A leucine on a loop of the target sat among several nanobody side chains in the starting model. That target was a DUF4279 domain-containing protein from Bacillota, possibly just one domain of it. All structures here were computed, and every gain, loss or unchanged result was likewise an estimate rather than a measurement.

Target sequence: MSISKIRIDFWLTGDLFEADEVSEILQIEPTKFKRKEEYPLPQTALTSWKLSTKKEECKAVCWQFEKLINLLKGKEGLIIELCEQYELTASFTVVVEMEAGNGPELVLTKDIILFIAAINAEVGFDLYID

Starting nanobody (VHH): QVQLVESGGGLVQAGGSLRLSCAASGRTDGIVAMGWFRQAPGKEREFVAVVFWPDDSTDYAHSVKGRFTISRDNAKNTVYLQMNSLKPEDTAVYYCAVARRGPAGPQDYYWGQGTQVTVSS

Folding the sequences together gives this model.
Amino acid sequence: MSISKIRIDFWLTGDLFEADEVSEILQIEPTKFKRKEEYPLPQTALTSWKLSTKKEECKAVCWQFEKLINLLKGKEGLIIELCEQYELTASFTVVVEMEAGNGPELVLTKDIILFIAAINAEVGFDLYID
Amino acid sequence: QVQLVESGGGLVQAGGSLRLSCAASGRTDGIVAMGWFRQAPGKEREFVAVVFWPDDSTDYAHSVKGRFTISRDNAKNTVYLQMNSLKPEDTAVYYCAVARRGPAGPQDYYWGQGTQVTVSS
């Protein structure tokens, strides 16, 4: 019986924007940046700026979320401004690897919910269940 | 996360036909499109055809339109490329690609290993 592994990705996605500008404004280097033209099917793709936690054994989603929020705290206004200026979407993907019936706590605390709402972001859960 | 296995390549005379297959396995929920690309020696990989989920709408490169048909098996995550009226210019390694969208994130893309198609004059 194994402990769940959790990674959380924060995304800024859109059609046209420059990684250097986003990174300079936020004072954060992304984990990965990819232009839509690098994808096999550019017409279905978006340019993406990604900030991720390391995938780790973890009993609760909120511990991984707090790592990302600590990096983003204080930058909510800048994120909103970037999204408005470049028509970007902000989102989080919670990636969980788990055994059936033995998953982590999937609790988003009030502080996490308020942060997500402050940057007008969505959260999705990508569950890999054995 | 998604594994792709191509088959059906080979040697054929100009004017002939071949049918390529590509089967997706692994994490196949969230597939939004599958398609074919090709790469001739010394050239960049180029788009050939794509089919989109769930409505099976399709798109083709101008150079193959009317000669090639992409389709999928509704019961499986498998796509086919029927290639008719083949020309020597169609000689290339053909790669299957899949686009998968996870929850609240951008699409990811996965490539197969490729299958050789050779059209002799």
């Amino acid at each position: 019986m194994s402990i769940s592994k959790i990674r959380i990705d924060f995304w800024l996605t859109g059609d046209l924007f420059e990684a250097d500008e986003v990174s300079e404004i936020l004072q954060i280097e992304p984990t990965k940046f990819k232009r839509k033209e690098e994808y096999p099917l550019p017409q279905t793709a978006l340019t993406s700026w990604k900030l991720s936690t390391k995938k780790e054994e973890c009993k609760a989603v909120c511990w991984q979320f707090e790592k990302l929020i600590n990096l983003l705290k204080g930058k909510e206004g800048l994120i909103i401004e970037l999204c408005e200026q470049y028509e970007l979407t902000a989102s989080f993907t919670v990636v969980v690897e788990m055994e059936a019936g033995n998953g982590p706590e999937l609790v988003l605390t009030k502080d996490i919910i308020l942060f997500i709402a402050a940057i007008n972001a969505e959260v999705g859960f990508d569950l890999y269940i054995d | 996360q998604v594994q792709l296995v191509e088959s059906g390549g080979g040697l054929v005379q100009a004017g002939g036909s071949l049918r390529l297959s590509c089967a997706a396995s692994g994490r196949t929920d969230g597939i939004v499109a599958m398609g074919w690309f090709r790469q001739a020696p010394g050239k960049e990989r180029e788009f050939v055809a794509v089919v989109f989920w769930p409505d099976d709408s399709t798109d083709y490169a101008h150079s193959v339109k009317g000669r090639f048909t992409i389709s999928r098996d509704n019961a499986k995550n498998t796509v086919y490329l029927q290639m008719n009226s083949l020309k020597p210019e169609d000689t290339a390694v053909y790669y299957c690609a899949v686009a998968r969208r996870g929850p609240a994130g951008p699409q990811d893309y996965y490539w197969g290993q490729g299958t050789q198609v050779t059209v002799s004059s």

Residues are numbered sequentially along each chain, without an antibody numbering scheme. The leucine, target Leu41, lay against binder Phe37, Phe47, Val50 and Tyr109. Elsewhere, the binder's CDR1 and CDR3 reached the target strand carrying Asp126 and Tyr128.

## Step 1: Tyr109

The first mutation put leucine in place of binder Tyr109. This CDR3 residue packed against target Tyr39, Pro40 and Leu41, and hydrogen-bonded to Thr44 and the Leu41 backbone. The change was expected to reduce affinity, so the starting design remained the running best. No reliable pose emerged, perhaps because leucine lacks a broad aromatic face to cover this loop.

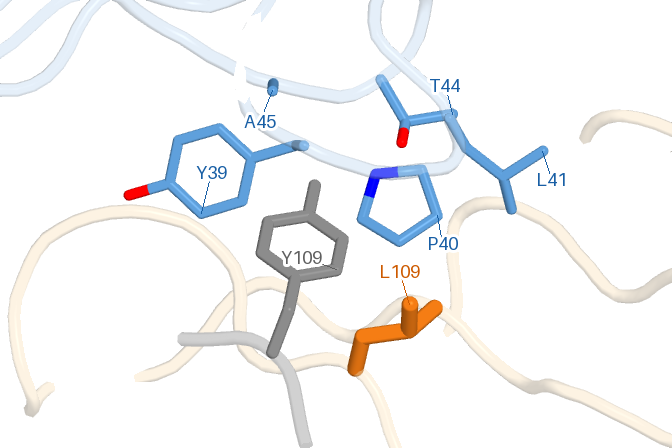
Leucine in place of binder Tyr109 near target Tyr39, Pro40 and Leu41, with the old side chain gray, the new one orange and target residues blue. The close-ups each come from a single predicted structure, whose polar contacts are dashed; the text goes by what most predictions agree on, which may be fewer bonds.

## Step 2: Asp59

Glutamate went in place of binder Asp59, a CDR2 residue that only grazed target Gln43. Predicted binding was essentially unchanged, and aspartate stayed. The longer side chain hydrogen-bonded to Gln43, but such a bond may gain little over bonding with water.

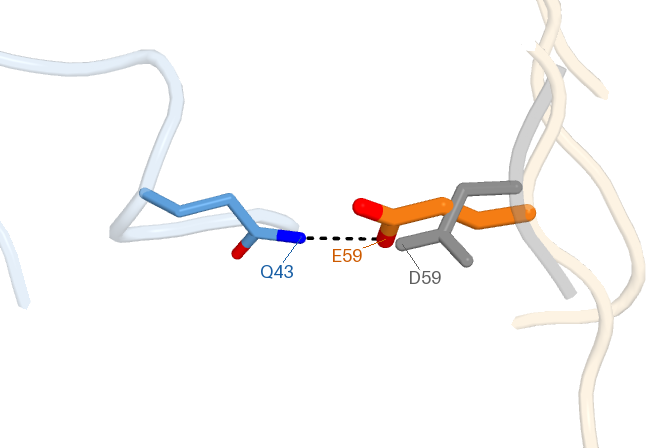
Glutamate in place of binder Asp59, beside target Gln43.

## Step 3: Tyr109

Tryptophan was tried in place of binder Tyr109, with its packing on target Tyr39, Pro40 and Leu41 and its hydrogen bonds to the Leu41 backbone and Thr44. This design was predicted to bind far better and became the running best. Tryptophan kept the packing without the hydrogen bonds. Taken with the leucine result, this suggested that a large aromatic surface mattered more here than polar contacts.

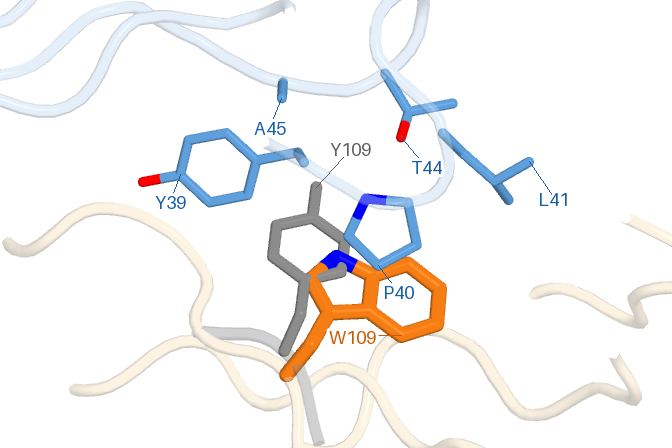
Tryptophan in place of binder Tyr109, with target Tyr39, Pro40, Leu41 and Thr44.

## Step 4: Ala104

Tyrosine in place of binder Ala104 altered a CDR3 residue whose backbone hydrogen-bonded to target Ser91. The calculation disfavored it, and alanine was retained. The ring packed on target Ser91, Glu122, Val123 and Gly124 and hydrogen-bonded to Glu122. However, the Ser91 bond disappeared, as did that between the binder Pro103 backbone and target Thr93. The bulk probably displaced the loop.

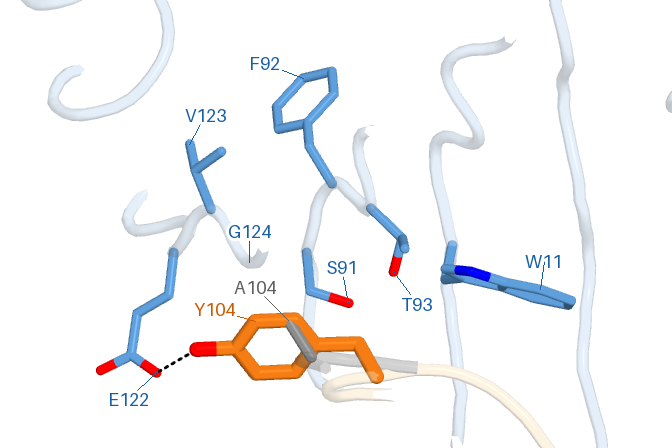
Tyrosine in place of binder Ala104, among target Ser91, Thr93, Glu122 and Gly124.

## Step 5: Gln107

Binder Gln107, in CDR3, rested on target Tyr39 and Ala45 and hydrogen-bonded to the Thr44 backbone. With proline in its place, the nanobody was predicted to bind worse, and the mutation was dropped. Proline, which cannot donate a hydrogen bond, only brushed Tyr39 and Thr44. A new salt bridge between binder Asp108 and target Lys34 apparently did not compensate.

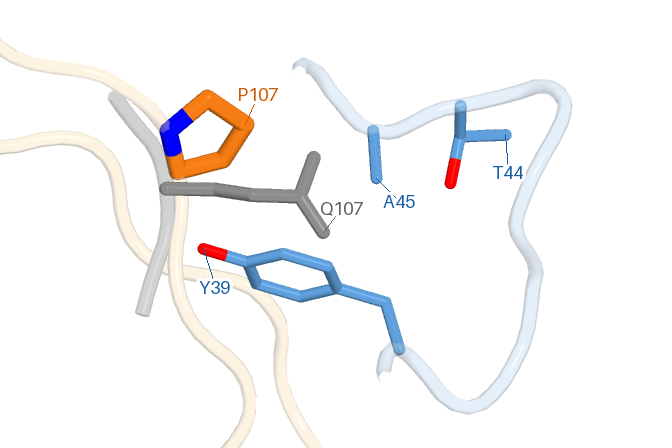
Proline in place of binder Gln107, near target Tyr39, Thr44 and Ala45.

## Step 6: Gly105

Phenylalanine was placed at binder Gly105, where CDR3 lightly touched target Trp11 and Thr93. The mutation was predicted to be severely damaging and was discarded. The ring packed on both residues, but binder Pro103 lost its hold on target Thr93 and Gly124, and binder Phe37 left target Leu41. The loop may have needed glycine's small size or backbone freedom.

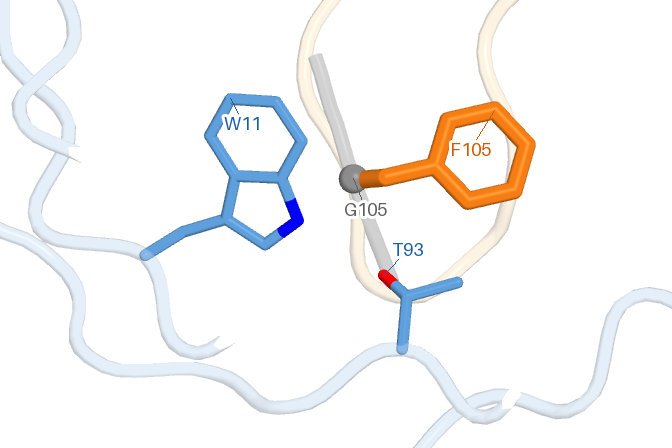
Phenylalanine in place of binder Gly105, beside target Trp11 and Thr93.

## Step 7: Gln107

Arginine went in place of binder Gln107, which lay against target Tyr39 and Ala45 and bonded to the Thr44 backbone. Affinity was expected to fall sharply, so glutamine stayed. No pose could be assigned with confidence, leaving no contacts to explain the result. Along with proline, it hinted that this position suited a neutral, polar side chain of moderate length.

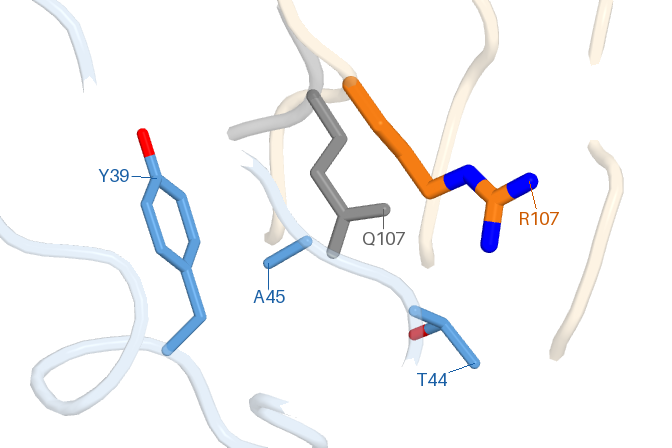
Arginine in place of binder Gln107, with target Tyr39, Thr44 and Ala45.

## Step 8: Pro103

Binder Pro103, in CDR3, packed along target Gly124, Phe125 and Asp126, with a backbone hydrogen bond to Thr93. Lysine in its place was strongly disfavored by the calculation and was not kept. The lysine backbone bonded to Asp126, but the packing vanished, along with binder Arg100's salt bridge to Asp126 and binder Ala104's bond to target Ser91. Proline's rigid ring probably helped shape the loop.

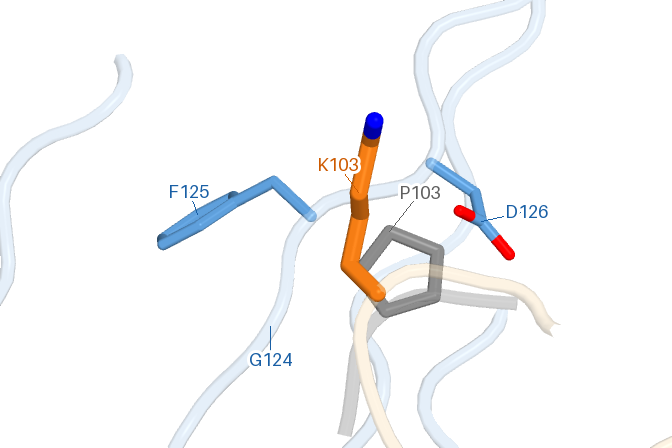
Lysine in place of binder Pro103, near target Gly124, Phe125 and Asp126.

## Step 9: Asp29

Arginine in place of binder Asp29 reversed a CDR1 charge that sat close to the similarly negative target Asp126. Predicted binding was worse, and the running best stood. Arginine found no lasting partner, while binder Ala104 and Gln107 lost contacts with target Ser91 and Ala45, respectively. Relieving an apparent repulsion was not enough, and the link to those CDR3 losses was unclear.

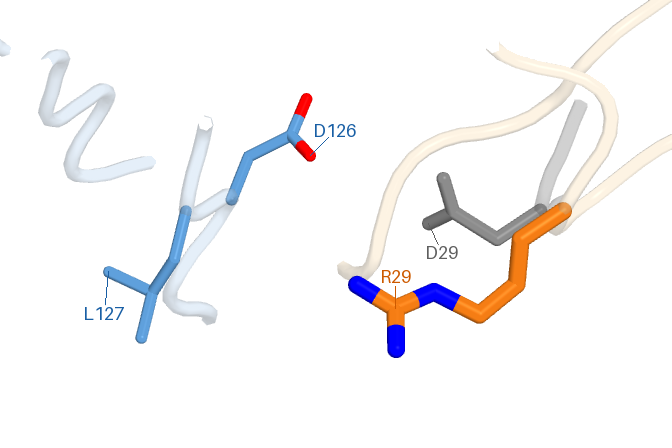
Arginine in place of binder Asp29, near target Asp126 and Leu127.

## Step 10: Pro103

Arginine was tested in place of binder Pro103, which covered target Gly124 through Asp126 and bonded through its backbone to Thr93. It was expected to reduce affinity greatly and was set aside. Packing on Gly124 and Phe125 survived, but the Thr93 bond and binder Ala104's bond to target Ser91 did not. As with lysine, a flexible side chain seemed unable to preserve the loop's geometry.

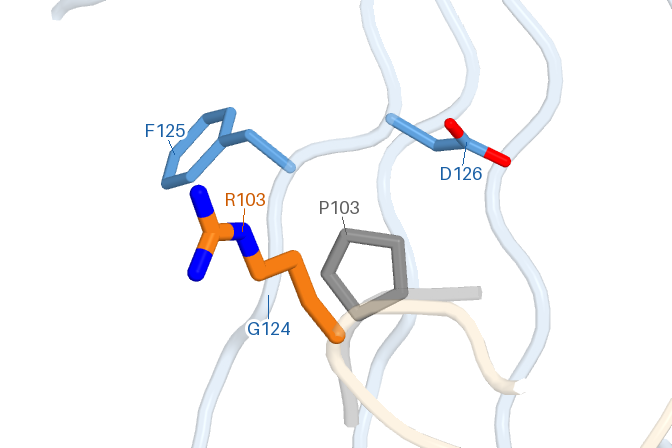
Arginine in place of binder Pro103, alongside target Gly124, Phe125 and Asp126.

## Step 11: Arg100

Binder Arg100, in CDR3, formed a salt bridge with target Asp126. Tyrosine in its place was predicted to be damaging, so arginine remained. Tyrosine made no stable contact and the pose moved, also costing binder Arg27 its bonds to target Asp126 and the Leu127 backbone. The positive charge likely helped anchor this side of the interface.

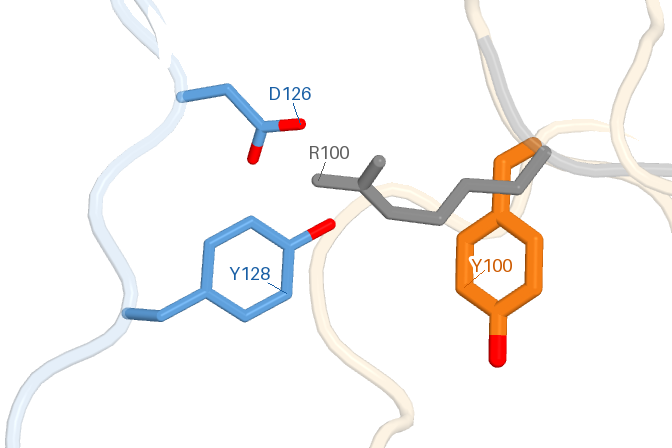
Tyrosine in place of binder Arg100, near target Asp126 and Tyr128.

## Step 12: Ala104

Proline went in place of binder Ala104, whose backbone bonded to target Ser91. The design was predicted to bind worse and was not carried forward. Proline packed on Ser91 without the hydrogen bond, and binder Pro103 slipped off target Gly124 and Phe125. Like tyrosine, it seemed to disturb a close backbone fit.

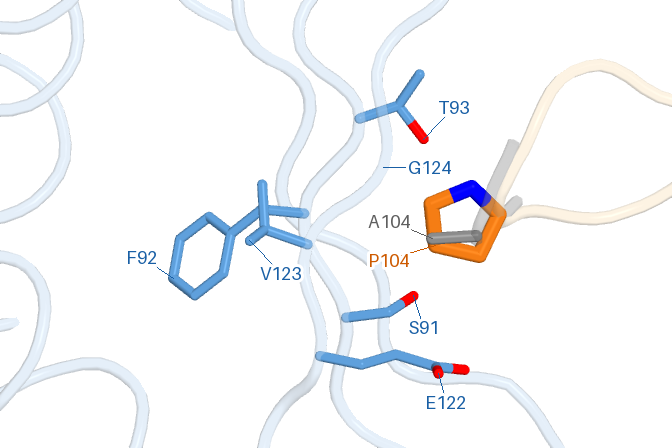
Proline in place of binder Ala104, with target Ser91, Thr93 and Gly124.

## Step 13: Arg101

Lysine was put in place of binder Arg101, a CDR3 residue with no persistent target contact. The calculation favored the mutation, which joined Trp109 in the running best. Lysine made no steady contact either, but the pose shifted. Binder Pro103 left target Thr93, Gly124 and Phe125 for Trp11, while binder Ala104 gained packing on target Tyr39 and a backbone-to-backbone hydrogen bond with Leu46. The effect was presumably indirect, and the contacts did not reveal its cause.

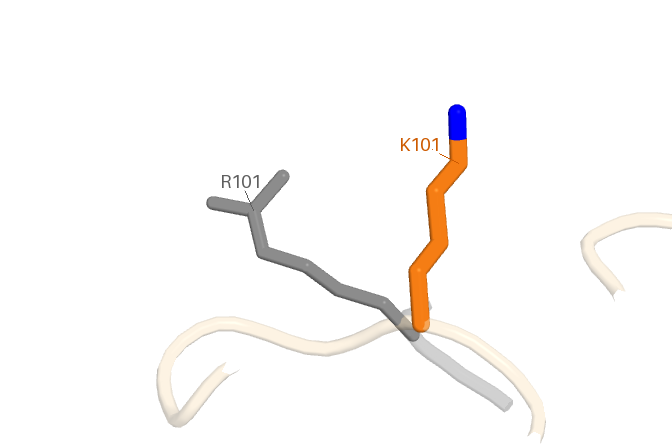
Lysine in place of binder Arg101, with no target residue close enough to be drawn.

## Step 14: Trp109

Tyrosine was restored in place of binder Trp109, which now packed on target Pro40 and Leu41. The reversion was predicted to be highly damaging, and tryptophan stayed. Tyrosine regained its hydrogen bonds, but the pose moved: binder Pro103 returned to target Thr93, Gly124 and Phe125, and binder Ala104 lost target Tyr39 and Leu46. The larger ring again appeared to outweigh the polar contacts.

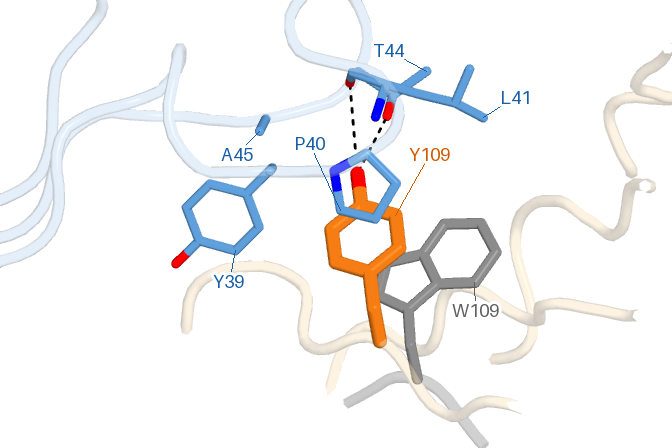
Tyrosine in place of binder Trp109, with target Tyr39, Pro40, Leu41 and Thr44.

## Step 15: Val50

Threonine in place of binder Val50 changed a CDR2 residue packed against target Leu41. The calculation strongly disfavored it, leaving the running best as it was. Threonine still touched Leu41, though binder Ala104 lost its packing on target Tyr39. The two side chains are similar in shape, so the likely cost was a polar hydroxyl in a hydrophobic contact.

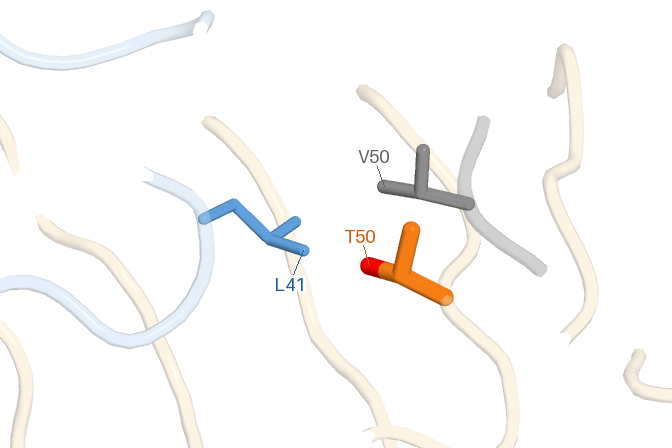
Threonine in place of binder Val50, against target Leu41.

## Step 16: Arg27

In the current pose, binder Arg27 of CDR1 only packed on target Tyr128. Lysine in its place was expected to enhance affinity and entered the running best. It kept that packing and added a salt bridge to target Asp126 and a hydrogen bond to the Leu127 backbone. Arginine had made these bonds in the starting pose, so the smaller charged tip perhaps fitted the shifted geometry better.

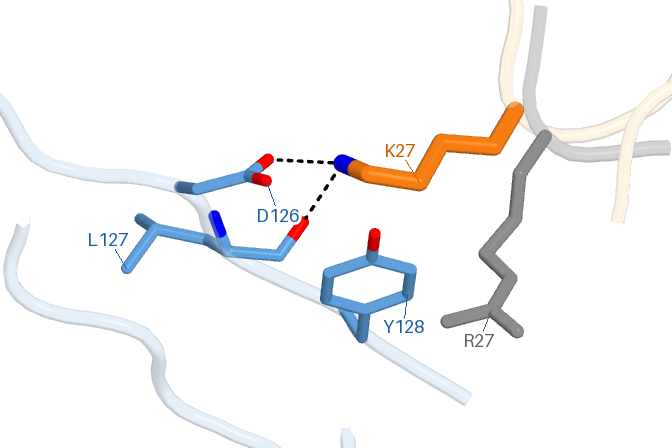
Lysine in place of binder Arg27, beside target Asp126, Leu127 and Tyr128.

## Step 17: Pro103

Leucine went in place of binder Pro103, now resting on target Trp11. The nanobody was predicted to bind much worse, and proline was kept. Leucine only skimmed target Glu122 and Gly124, the pose shifted, and binder Ala104 lost target Tyr39 and Leu46. Since hydrophobic and charged replacements fared alike, proline's backbone constraint was the likeliest common factor.

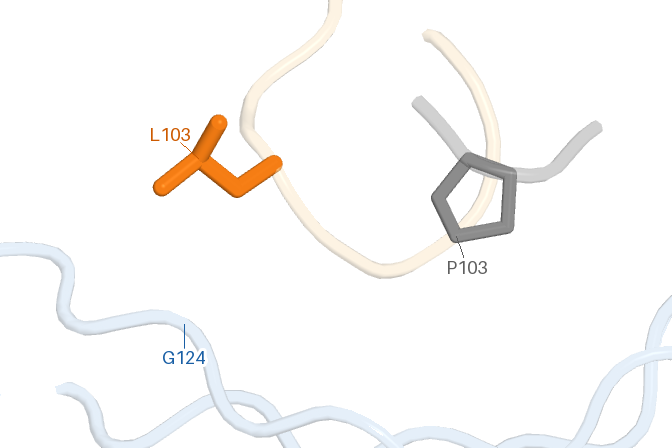
Leucine in place of binder Pro103 near target Gly124, with the old binder laid onto the new pose.

## The resulting design

The best design overall carried Lys27, Lys101 and Trp109. It was predicted to bind far better than the starting nanobody, with a confidently modelled interface.

Final sequence: QVQLVESGGGLVQAGGSLRLSCAASGKTDGIVAMGWFRQAPGKEREFVAVVFWPDDSTDYAHSVKGRFTISRDNAKNTVYLQMNSLKPEDTAVYYCAVARKGPAGPQDWYWGQGTQVTVSS

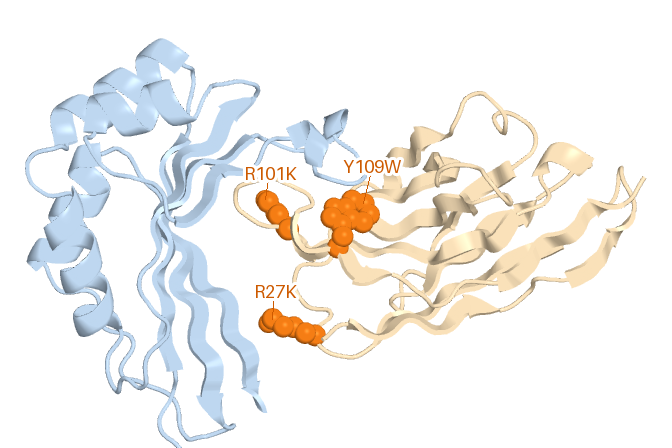
The whole final complex, with the target pale blue, the binder pale orange and the side chains that differ from the start as orange spheres.

The predictions favored a hydrophobic enclosure around target Pro40 and Leu41, built from tryptophan at binder position 109 and nonpolar Val50, alongside the untested Phe37, Phe47 and Trp111. Near target Asp126 they favored positive side chains, Lys27 and Arg100, although turning Asp29 positive was disfavored.

In CDR3, the calculations preferred Lys101, apparently for an indirect effect, with rigid Pro103 against target Trp11, small Ala104 against Tyr39 and Leu46, Gly105, and neutral Gln107 against Trp11 and Tyr39. They argued against bulk at 104 or 105, proline at 104 or 107, arginine at 107, replacing Pro103, a smaller side chain at 109 and a hydroxyl at 50. Added contacts were seldom predicted to help when they cost the loop its existing fit.